A binder for Spt5, a transcription elongation factor from Desulfurococcaceae, faces a mixed chemical problem. The site combines a strand whose backbone offers hydrogen bonds, nonpolar side chains that water solvates poorly, and charged groups that are costly to bury. All structures here are computed, and each effect on binding is judged from a prediction model's assessment of the interface, not measured.

Target sequence: MSSEEAKIYAVRTTVGRELDVVLILERRIKELAEKGEDVGIASLIIPPGVRGYIFIEATKPTGIYKVISEVKHLKSSSLILVSKEEIERLIKPKPVVESIKVGDIVEIVRGPFKGMRAQVTNVDKNKNMLTVSILEATHAIPITISGEYVKPVKKGD

Starting minibinder, 92 residues: MFFIIFLNPKKKSILLELAAIAAILMLEGEIAAVPYFEATPDKFIIEFEYKKEGEKPEKLPKKVLEELKKLLSKHEEYKDLLEKIEELEKKQ

Co-folded model of the target and the binder:
């Protein structure tokens, strides 16, 4: 039994035109299917929180290239392979680190510094890690902790 | 914030799991609405609108949920997600 594994590819679009592109692609896929041609595309996704990209689920990139040819609002015909885990992260509520900027004040909620406030000095979104400097310290001592160990300080502080 | 899943019902799709996750988020009150839904023999389109701060979420429309569960039931690998959805339905 052949179990062809579909992969997910990101295609860069003009920001704000993601839906326009998806609708064009859906039409092209349908027209090809009506002519008996199967391009191997199973789904199209406009991801939340990532502007200027759409995702295409396909068994092979050759079908994608055929469908995206000369489509308006595509910034590139390059395909970026995207793991299912990356897409799951985009759909679920974002980790705190995604909303945190350098300079923000956070409260540490786990570990030996629990209950202290710190200023963010670096954000590593890929690893969900923050480098912070404890506000009550007499010296600037940077510590690197998981974004799960902090929460944003509410407005008014 | 917009999230659209575009599934071809005639094809096996690994992104069907992602649609189920989004439905679970809506049943748990994280996604506020489904502004658009279309199900035909040739396509399944659903748009989710994520909850804005302080926004009361809408109920997941019954028709949307029924069509999604139909697709999920075709695949054994999604059994846990289908059971989670059915469990959350009973709470509502």
């Amino acid at each position: 039994m052949s179990s062809e594994e579909a992969k997910i590819y990101a295609v860069r679009t003009t920001v704000g035109r993601e839906l326009d592109v998806v609708l064009i692609l859906e039409r092209r896929i349908k027209e090809l299917a009506e002519k008996g041609e199967d391009v191997g595309i199973a789904s199209l996704i406009i991801p939340p929180g990532v502007r200027g990209y759409i995702f295409i689920e396909a068994t092979k990139p050759t079908g994608i290239y055929k469908v995206i040819s000369e489509v308006k609002h595509l910034k590139s015909s390059s395909l970026i392979l995207v793991s299912k885990e990356e897409i799951e992260r985009l759909i679920k509520p974002k980790p705190v680190v995604e909303s945190i900027k350098v300079g923000d004040i956070v409260e540490i909620v786990r570990g030996p510094f629990k209950g202290m406030r710190a200023q963010v000095t670096n954000v590593d979104k890929n690893k969900n890690m923050l480098t912070v400097s404890i506000l009550e310290a007499t010296h600037a001592i940077p510590i690197t902790i998981s974004g799960e160990y902090v929460k944003p300080v509410k407005k008014g502080d | 914030m917009f999230f659209i899943i575009f599934l071809n019902p005639k094809k096996k799709s690994i992104l069907l799991e992602l649609a189920a996750i989004a439905a679970i988020l809506m049943l748990e009150g994280e996604i506020a609405a489904v502004p658009y839904f279309e199900a035909t023999p040739d396509k399944f389109i659903i748009e989710f609108e994520y909850k804005k701060e302080g926004e009361k979420p809408e109920k997941l429309p019954k028709k949307v949920l029924e069509e999604l569960k139909k697709l999920l039931s075709k695949h054994e690998e999604y059994k846990d997600l289908l059971e989670k959805i059915e469990e959350l339905e009973k709470k509502q």

Each variant is built on and compared with the reference, the best design so far. Substitutions are always in the binder, and the residues they touch belong to the target.

## Variant 1

Met1Val/Phe3Asp/Phe6Asn/Lys12Met alters the first strand and nearby loops. Met1 touches target Pro48; Phe3 covers Ile45, Pro48 and Ile91; Phe6 pairs with the Leu44 backbone; and Lys12 grazes Ala42. The set is predicted to impair binding severely, leaving no reliable pose. Placing aspartate's charge on a nonpolar patch is one plausible cause.

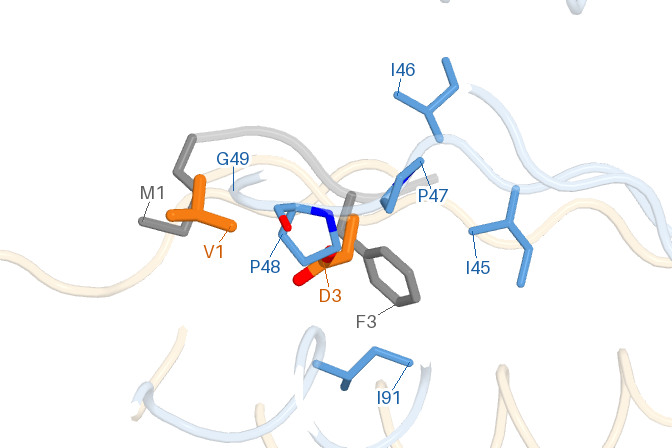
Phe3Asp and Met1Val on the earlier pose near target Ile45, Pro48 and Ile91, with old side chains gray, new ones orange and target residues blue. Throughout, dashed lines are the polar contacts of just the one model drawn; some don't hold up in repeat predictions, and the text doesn't count them.

## Variant 2

Tyr50Leu replaces a third-strand ring that rests on target Pro48 and Ile91 and hydrogen-bonds to the latter's backbone. Predicted binding is impaired, and the binder's placement becomes uncertain. Leucine has neither ring nor hydroxyl, so it probably sacrifices both packing and the bond.

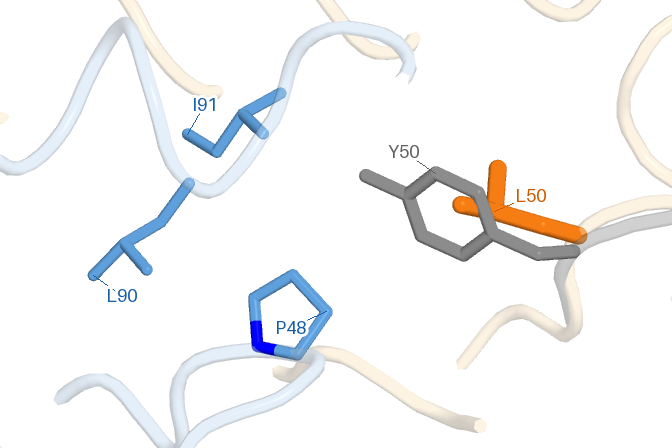
Tyr50Leu on the earlier pose, beside target Pro48 and Ile91.

## Variant 3

In Phe2Leu/Phe3Tyr/Ala32Pro/Phe44Met, only Phe3 starts with substantial contacts, on target Ile45, Pro48 and Ile91. A large impairment of binding is predicted. No dependable complex emerges, so contacts cannot identify the cause, though changes at positions 32 and 44 might disturb the binder's fold.

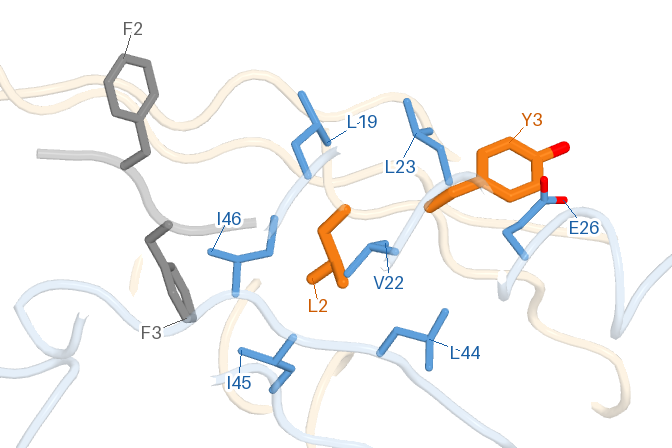
Phe3Tyr and Phe2Leu on the earlier pose, with target Leu19, Ile45 and Ile46.

## Variant 4

Phe6Asn changes the strand residue that packs against target Leu44 and pairs with its backbone. Predicted binding is essentially unchanged, and the reference stays. Asn6 only brushes Ala42 and Ser43, but binder Phe2 gains contact with target Ile45, perhaps compensating.

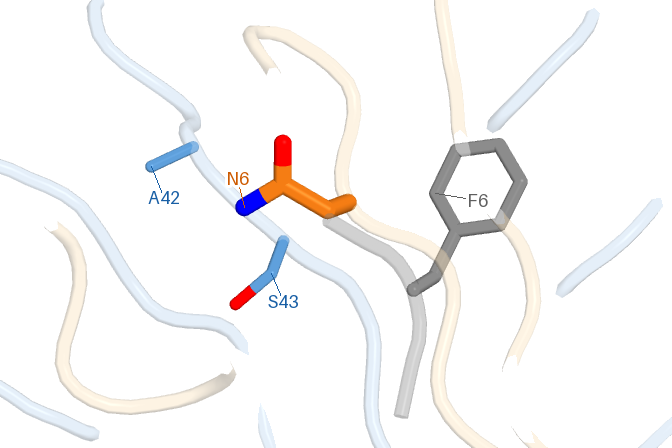
Phe6Asn near target Ala42 and Ser43, with the old binder laid onto the new pose.

## Variant 5

Phe6Tyr/Lys11Val/Leu15Arg/Leu18Tyr extends into the first helix. Phe6 meets target Leu44, and Lys11 forms a salt bridge with Asp38. Leu15 covers Ile8, Ser43, Ile45 and Glu57, while Leu18 covers Ile87, Glu88 and Ile91. The combination is predicted to impair binding greatly. There is no trustworthy pose, but burying arginine among isoleucines is likely to be costly.

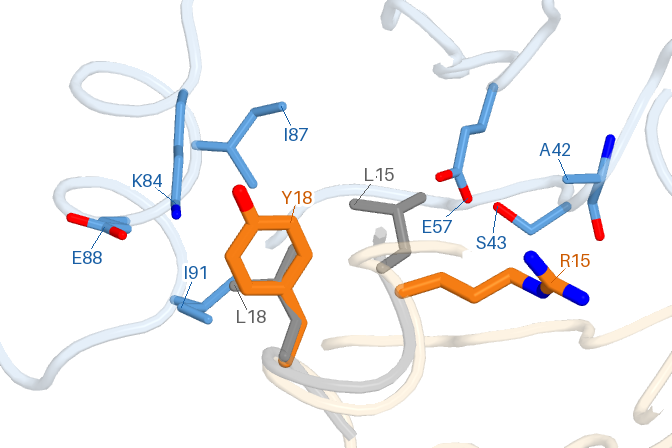
Leu15Arg and Leu18Tyr with target Ser43, Glu57, Ile87 and Ile91.

## Variant 6

Phe2Leu swaps a first-strand ring that skims target Ile46, Pro47 and Pro48. It is predicted to improve binding and enters the reference. Leu2 packs against Pro48 and Ile91.

The strand pairing also shifts by one residue: binder positions 3 and 5 now bond to target Ile46 and Leu44, replacing positions 4 and 6. Leucine may favor this register by fitting the patch that Phe3 previously occupied.

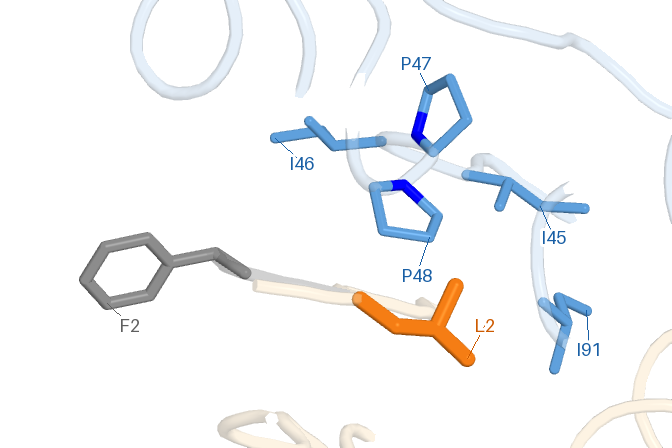
Phe2Leu near target Pro48 and Ile91, with the old binder laid onto the new pose.

## Variant 7

Phe3Thr/Leu18Ile/Leu25Trp/Glu30Phe changes Phe3, now against target Leu19 and Ile46, and three residues that between them cover Ile87, Ile91 and Pro93. Modelled binding is heavily impaired, with no settled arrangement. Losing the strand's ring or crowding Pro93 could contribute.

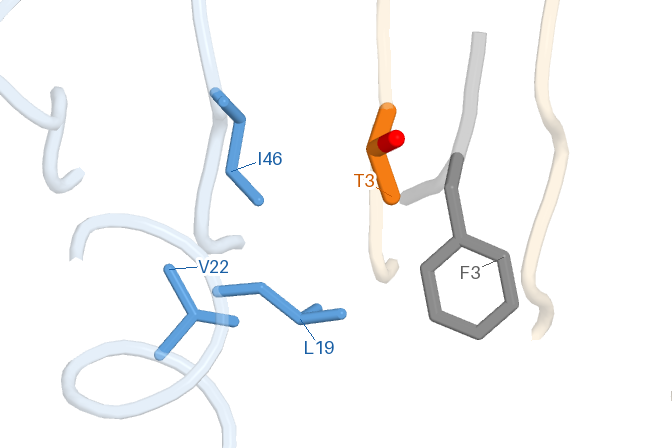
Phe3Thr beside target Leu19, Val22 and Ile46.

## Variant 8

Leu2Met/Phe3Ile/Leu15Arg/Lys43Asn replaces Leu2 on target Pro48 and Ile91, Phe3 on Leu19 and Ile46, a lightly engaged Leu15, and Lys43, the salt-bridge partner of Glu26. Binding is predicted to be much impaired, and the model cannot place the binder reliably. Arginine at 15 is again a suspect, as is the lost charge pair.

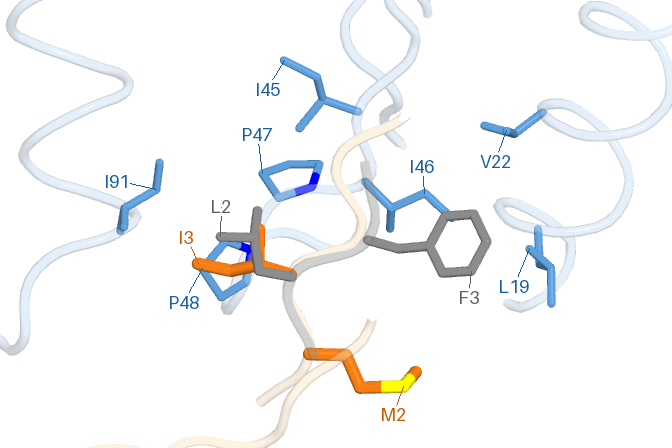
Phe3Ile and Leu2Met on the earlier pose, near target Leu19, Ile46 and Pro48.

## Variant 9

Phe3Tyr/Ile5Val/Ile14Asn/Leu25Tyr spans strand and helix. Phe3 touches target Leu19 and Ile46; Ile5, Val22 and Glu26; Ile14, Ile8 and Glu57; and Leu25, Ile91 and Pro93. Together they are predicted to improve binding, and all four carry forward.

Tyr3 preserves its position's contacts, Tyr25 adds Lys92, and Val5 and Asn14 lose packing but keep their backbone bonds. Binder Leu15 also settles against target Ile8, Ile45 and Glu57. Better helix seating may outweigh the losses, although no substitution is isolated.

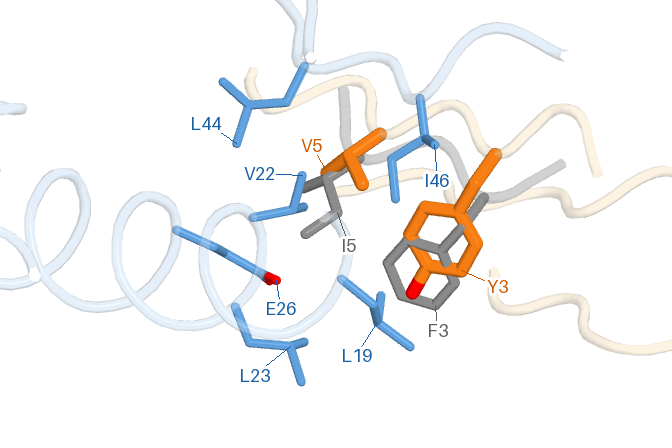
Phe3Tyr and Ile5Val with target Leu19, Val22, Glu26 and Ile46.

## Variant 10

Leu15Phe/Glu17Ser/Leu18Ile/Tyr25Leu reworks the helix. Leu15 lies near target Ile8, Glu17 forms a salt bridge with Lys84, Leu18 meets Ile87 and Ile91, and Tyr25 spans Ile91 to Pro93. Predicted binding holds level, so the reference stands. Phe15 and Ile18 reach more residues, possibly offsetting the lost bridge and the smaller footprint of Leu25.

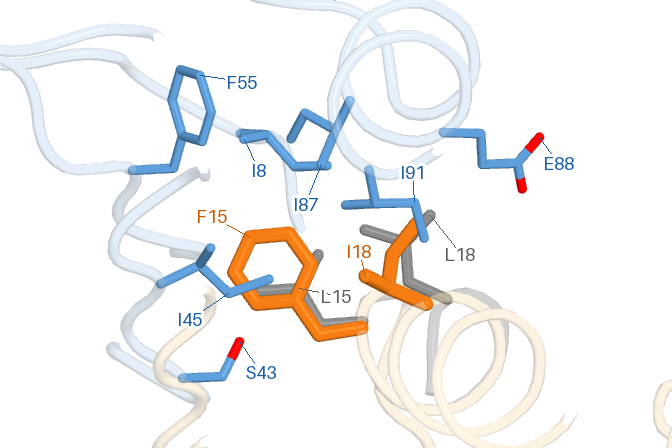
Leu15Phe and Leu18Ile among target Ile8, Ile45, Ile87 and Ile91.

## Variant 11

Leu15Ala shortens the helix side chain lying on target Ile8, Ser43, Ile45 and Glu57. The prediction is improved binding, making this the reference. Ala15 retains Ile45 and bonds to Glu57 through its backbone. That glutamate also gains a bond from binder Asn14 while losing one from Ser13. A small side chain probably lets the helix's first turn, with its free amides, approach the carboxylate.

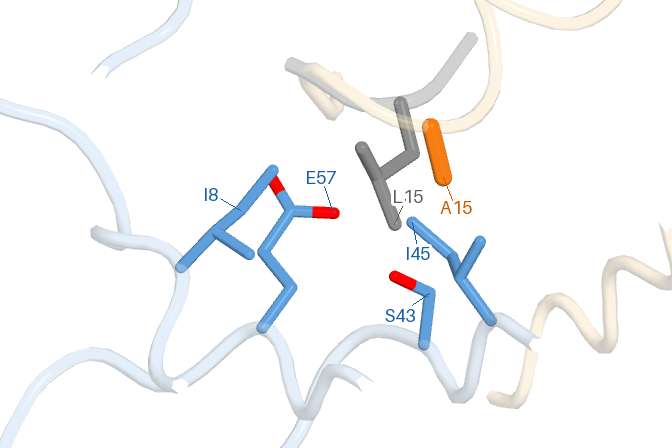
Leu15Ala beside target Ile8, Ser43, Ile45 and Glu57.

## Variant 12

In Val5Ile/Ile45Leu/Tyr50Gln/Glu77Asp, Val5 starts paired with target Leu44, and Tyr50 touches Pro48, Ile91 and Pro93. The binder's Ile45 hardly reaches target Glu26, and Glu77 has no lasting contact. This variant is predicted to impair binding sharply. Ile5 gains packing, but Gln50 leaves Pro48 and Ile91, bonding instead to the Lys94 backbone. Losing tyrosine is a likely contributor, given variant 2.

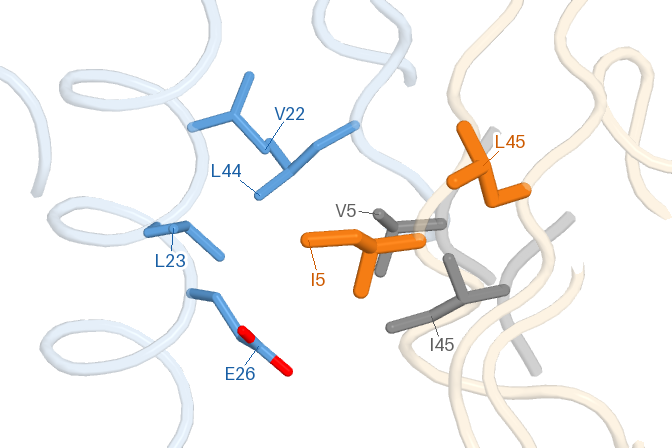
Val5Ile and Ile45Leu near target Val22, Glu26 and Leu44.

## Variant 13

Leu18Phe enlarges a helix residue touching target Ile87, Glu88 and Ile91. It is predicted to impair binding. The ring adds Ile8, Ile45 and Lys84, yet binder Tyr25 and Glu30 both lose target Pro93. Extra bulk may lever the helix's far end away, so a local gain in contact can carry a distant cost.

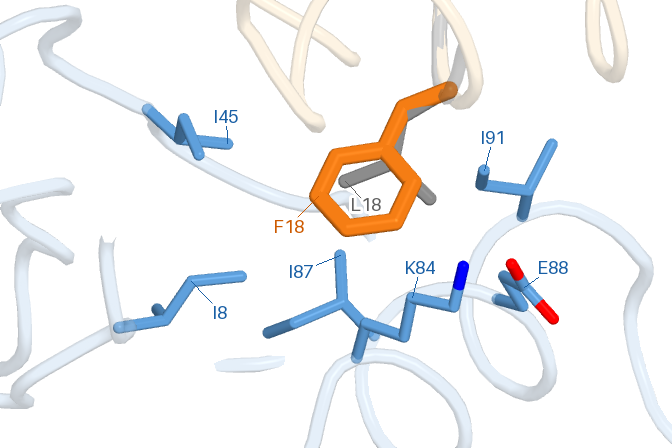
Leu18Phe among target Ile8, Ile45, Ile87 and Ile91.

## Variant 14

Met1Val/Tyr3Phe/Leu7Tyr/Leu18Phe combines that helix substitution with three others. Met1 touches target Ile46; Tyr3 covers Leu19, Val22 and Ile46; and Leu7 meets Ile29 and Leu44 while pairing with Ala42. Predicted binding is greatly impaired. The Pro93 contacts vanish again, Val1 loosens, and Tyr7 loses its backbone bond, suggesting that the strand frays at both ends.

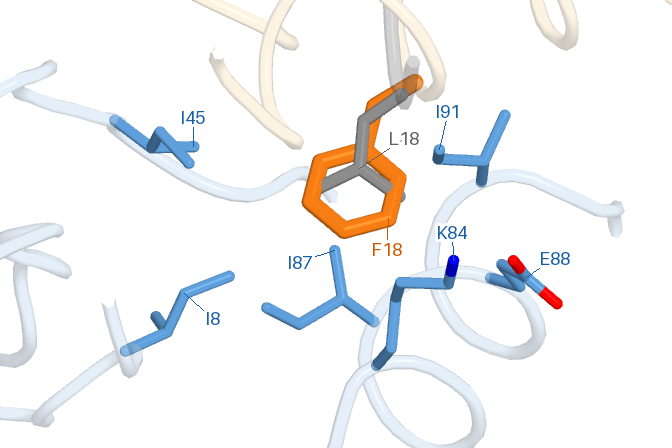
Leu18Phe with target Ile8, Lys84, Glu88 and Ile91.

## Variant 15

Val5Ile/Phe6Asn/Asn14Phe/Tyr25Leu starts from Val5 paired with target Leu44, Phe6 grazing Ala42 and Ser43, Asn14 bonded to Ala6 and Glu57, and Tyr25 spanning Ile91 to Pro93. Binding is predicted to improve, and the set becomes the reference.

Phe14 keeps the backbone bond to Glu57 and covers Ile8, Ile45, Lys84, Ile87 and Glu88. Ile5 packs against Val22, Glu26 and Leu44. Added burial plausibly outweighs the loss of binder Glu17's salt bridge, though the credit belongs to the group.

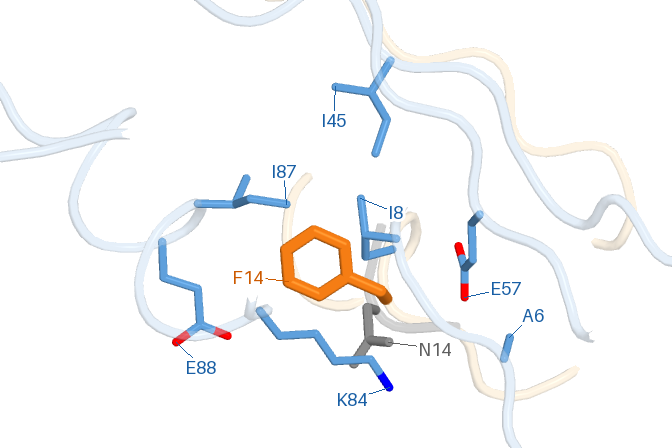
Asn14Phe among target Ile8, Ile45, Glu57 and Ile87.

## Variant 16

Tyr3Ser/Leu7Met/Asn8Met/Glu30Arg changes Tyr3 on target Leu19 and Ile46, Leu7 on Ile29 and Ala42, the peripheral Asn8, and Glu30 on Pro93. The model predicts impaired binding. Both methionines gain contacts, but Ser3 loses Leu19, Arg30 scarcely reaches Pro93, and binder Ile5 packs less. Ser3 keeps its backbone bond, suggesting that pairing needs side-chain support.

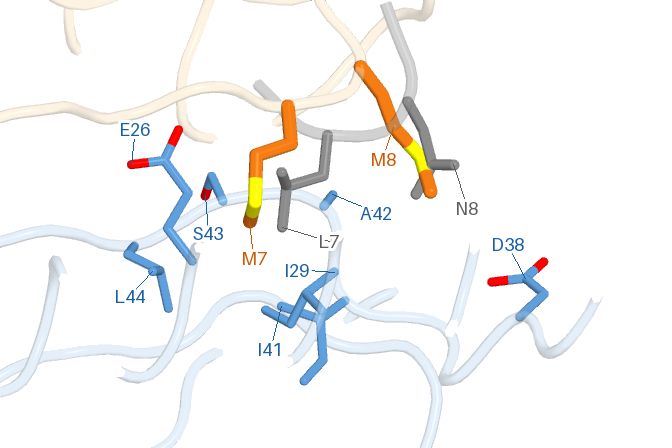
Leu7Met and Asn8Met near target Ile29, Ile41, Ala42 and Leu44.

## Variant 17

Met1Gly/Phe14Ile/Ile21Lys/Tyr50Phe alters Met1 on target Ile46, Phe14 among the isoleucines, Ile21 on Glu88 and Ile91, and Tyr50 on Pro48 and Ile91. These substitutions are predicted to impair binding. Lys21 gains a salt bridge with Glu88, but packing shrinks at all four positions and Phe50 lacks the bond to Ile91. One charge pair apparently cannot repay those losses.

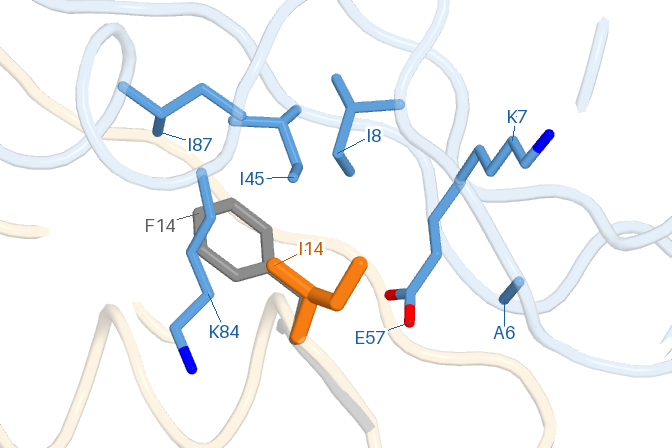
Phe14Ile beside target Lys7, Ile8, Ile45 and Glu57.

## What the target wants

Variant 15 is the best design overall, with predicted binding far better than at the start. Its net changes are Phe2Leu/Phe3Tyr/Phe6Asn/Ile14Phe/Leu15Ala.

Final sequence: MLYIINLNPKKKSFALELAAIAAILMLEGEIAAVPYFEATPDKFIIEFEYKKEGEKPEKLPKKVLEELKKLLSKHEEYKDLLEKIEELEKKQ

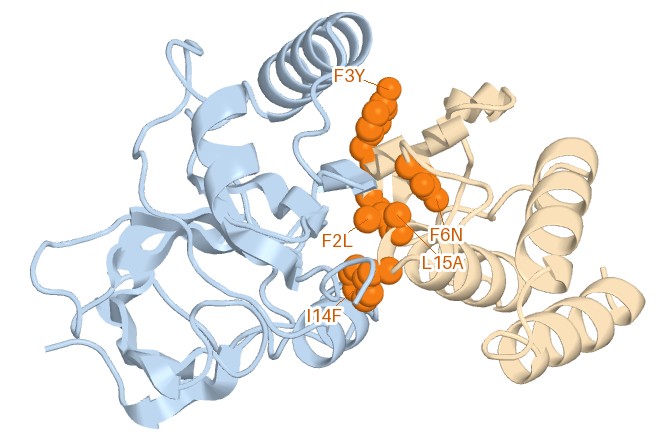
The final complex, with the target pale blue, the binder pale orange and side chains that differ from the start as orange spheres.

The predictions favor a binder whose positions 3, 5 and 7 pair with the backbone of target Ile46, Leu44 and Ala42. An aromatic residue at 3 and aliphatic ones at 5 and 7 support that pairing against the neighboring target helix, while Lys43 complements target Glu26. Leucine at 2 and tyrosine at 50 cover target Pro48 and Ile91, with the tyrosine adding a hydrogen bond.

On the binder's helix, the favored pattern is a ring at 14, a small residue at 15 beside target Glu57, and moderately sized aliphatic side chains at 18, 21 and 25. The predictions argue against phenylalanine at 18 and against replacing Tyr50. Less directly, since these occur only in combinations, they also disfavor arginine at 15 and nonaromatic residues at 3.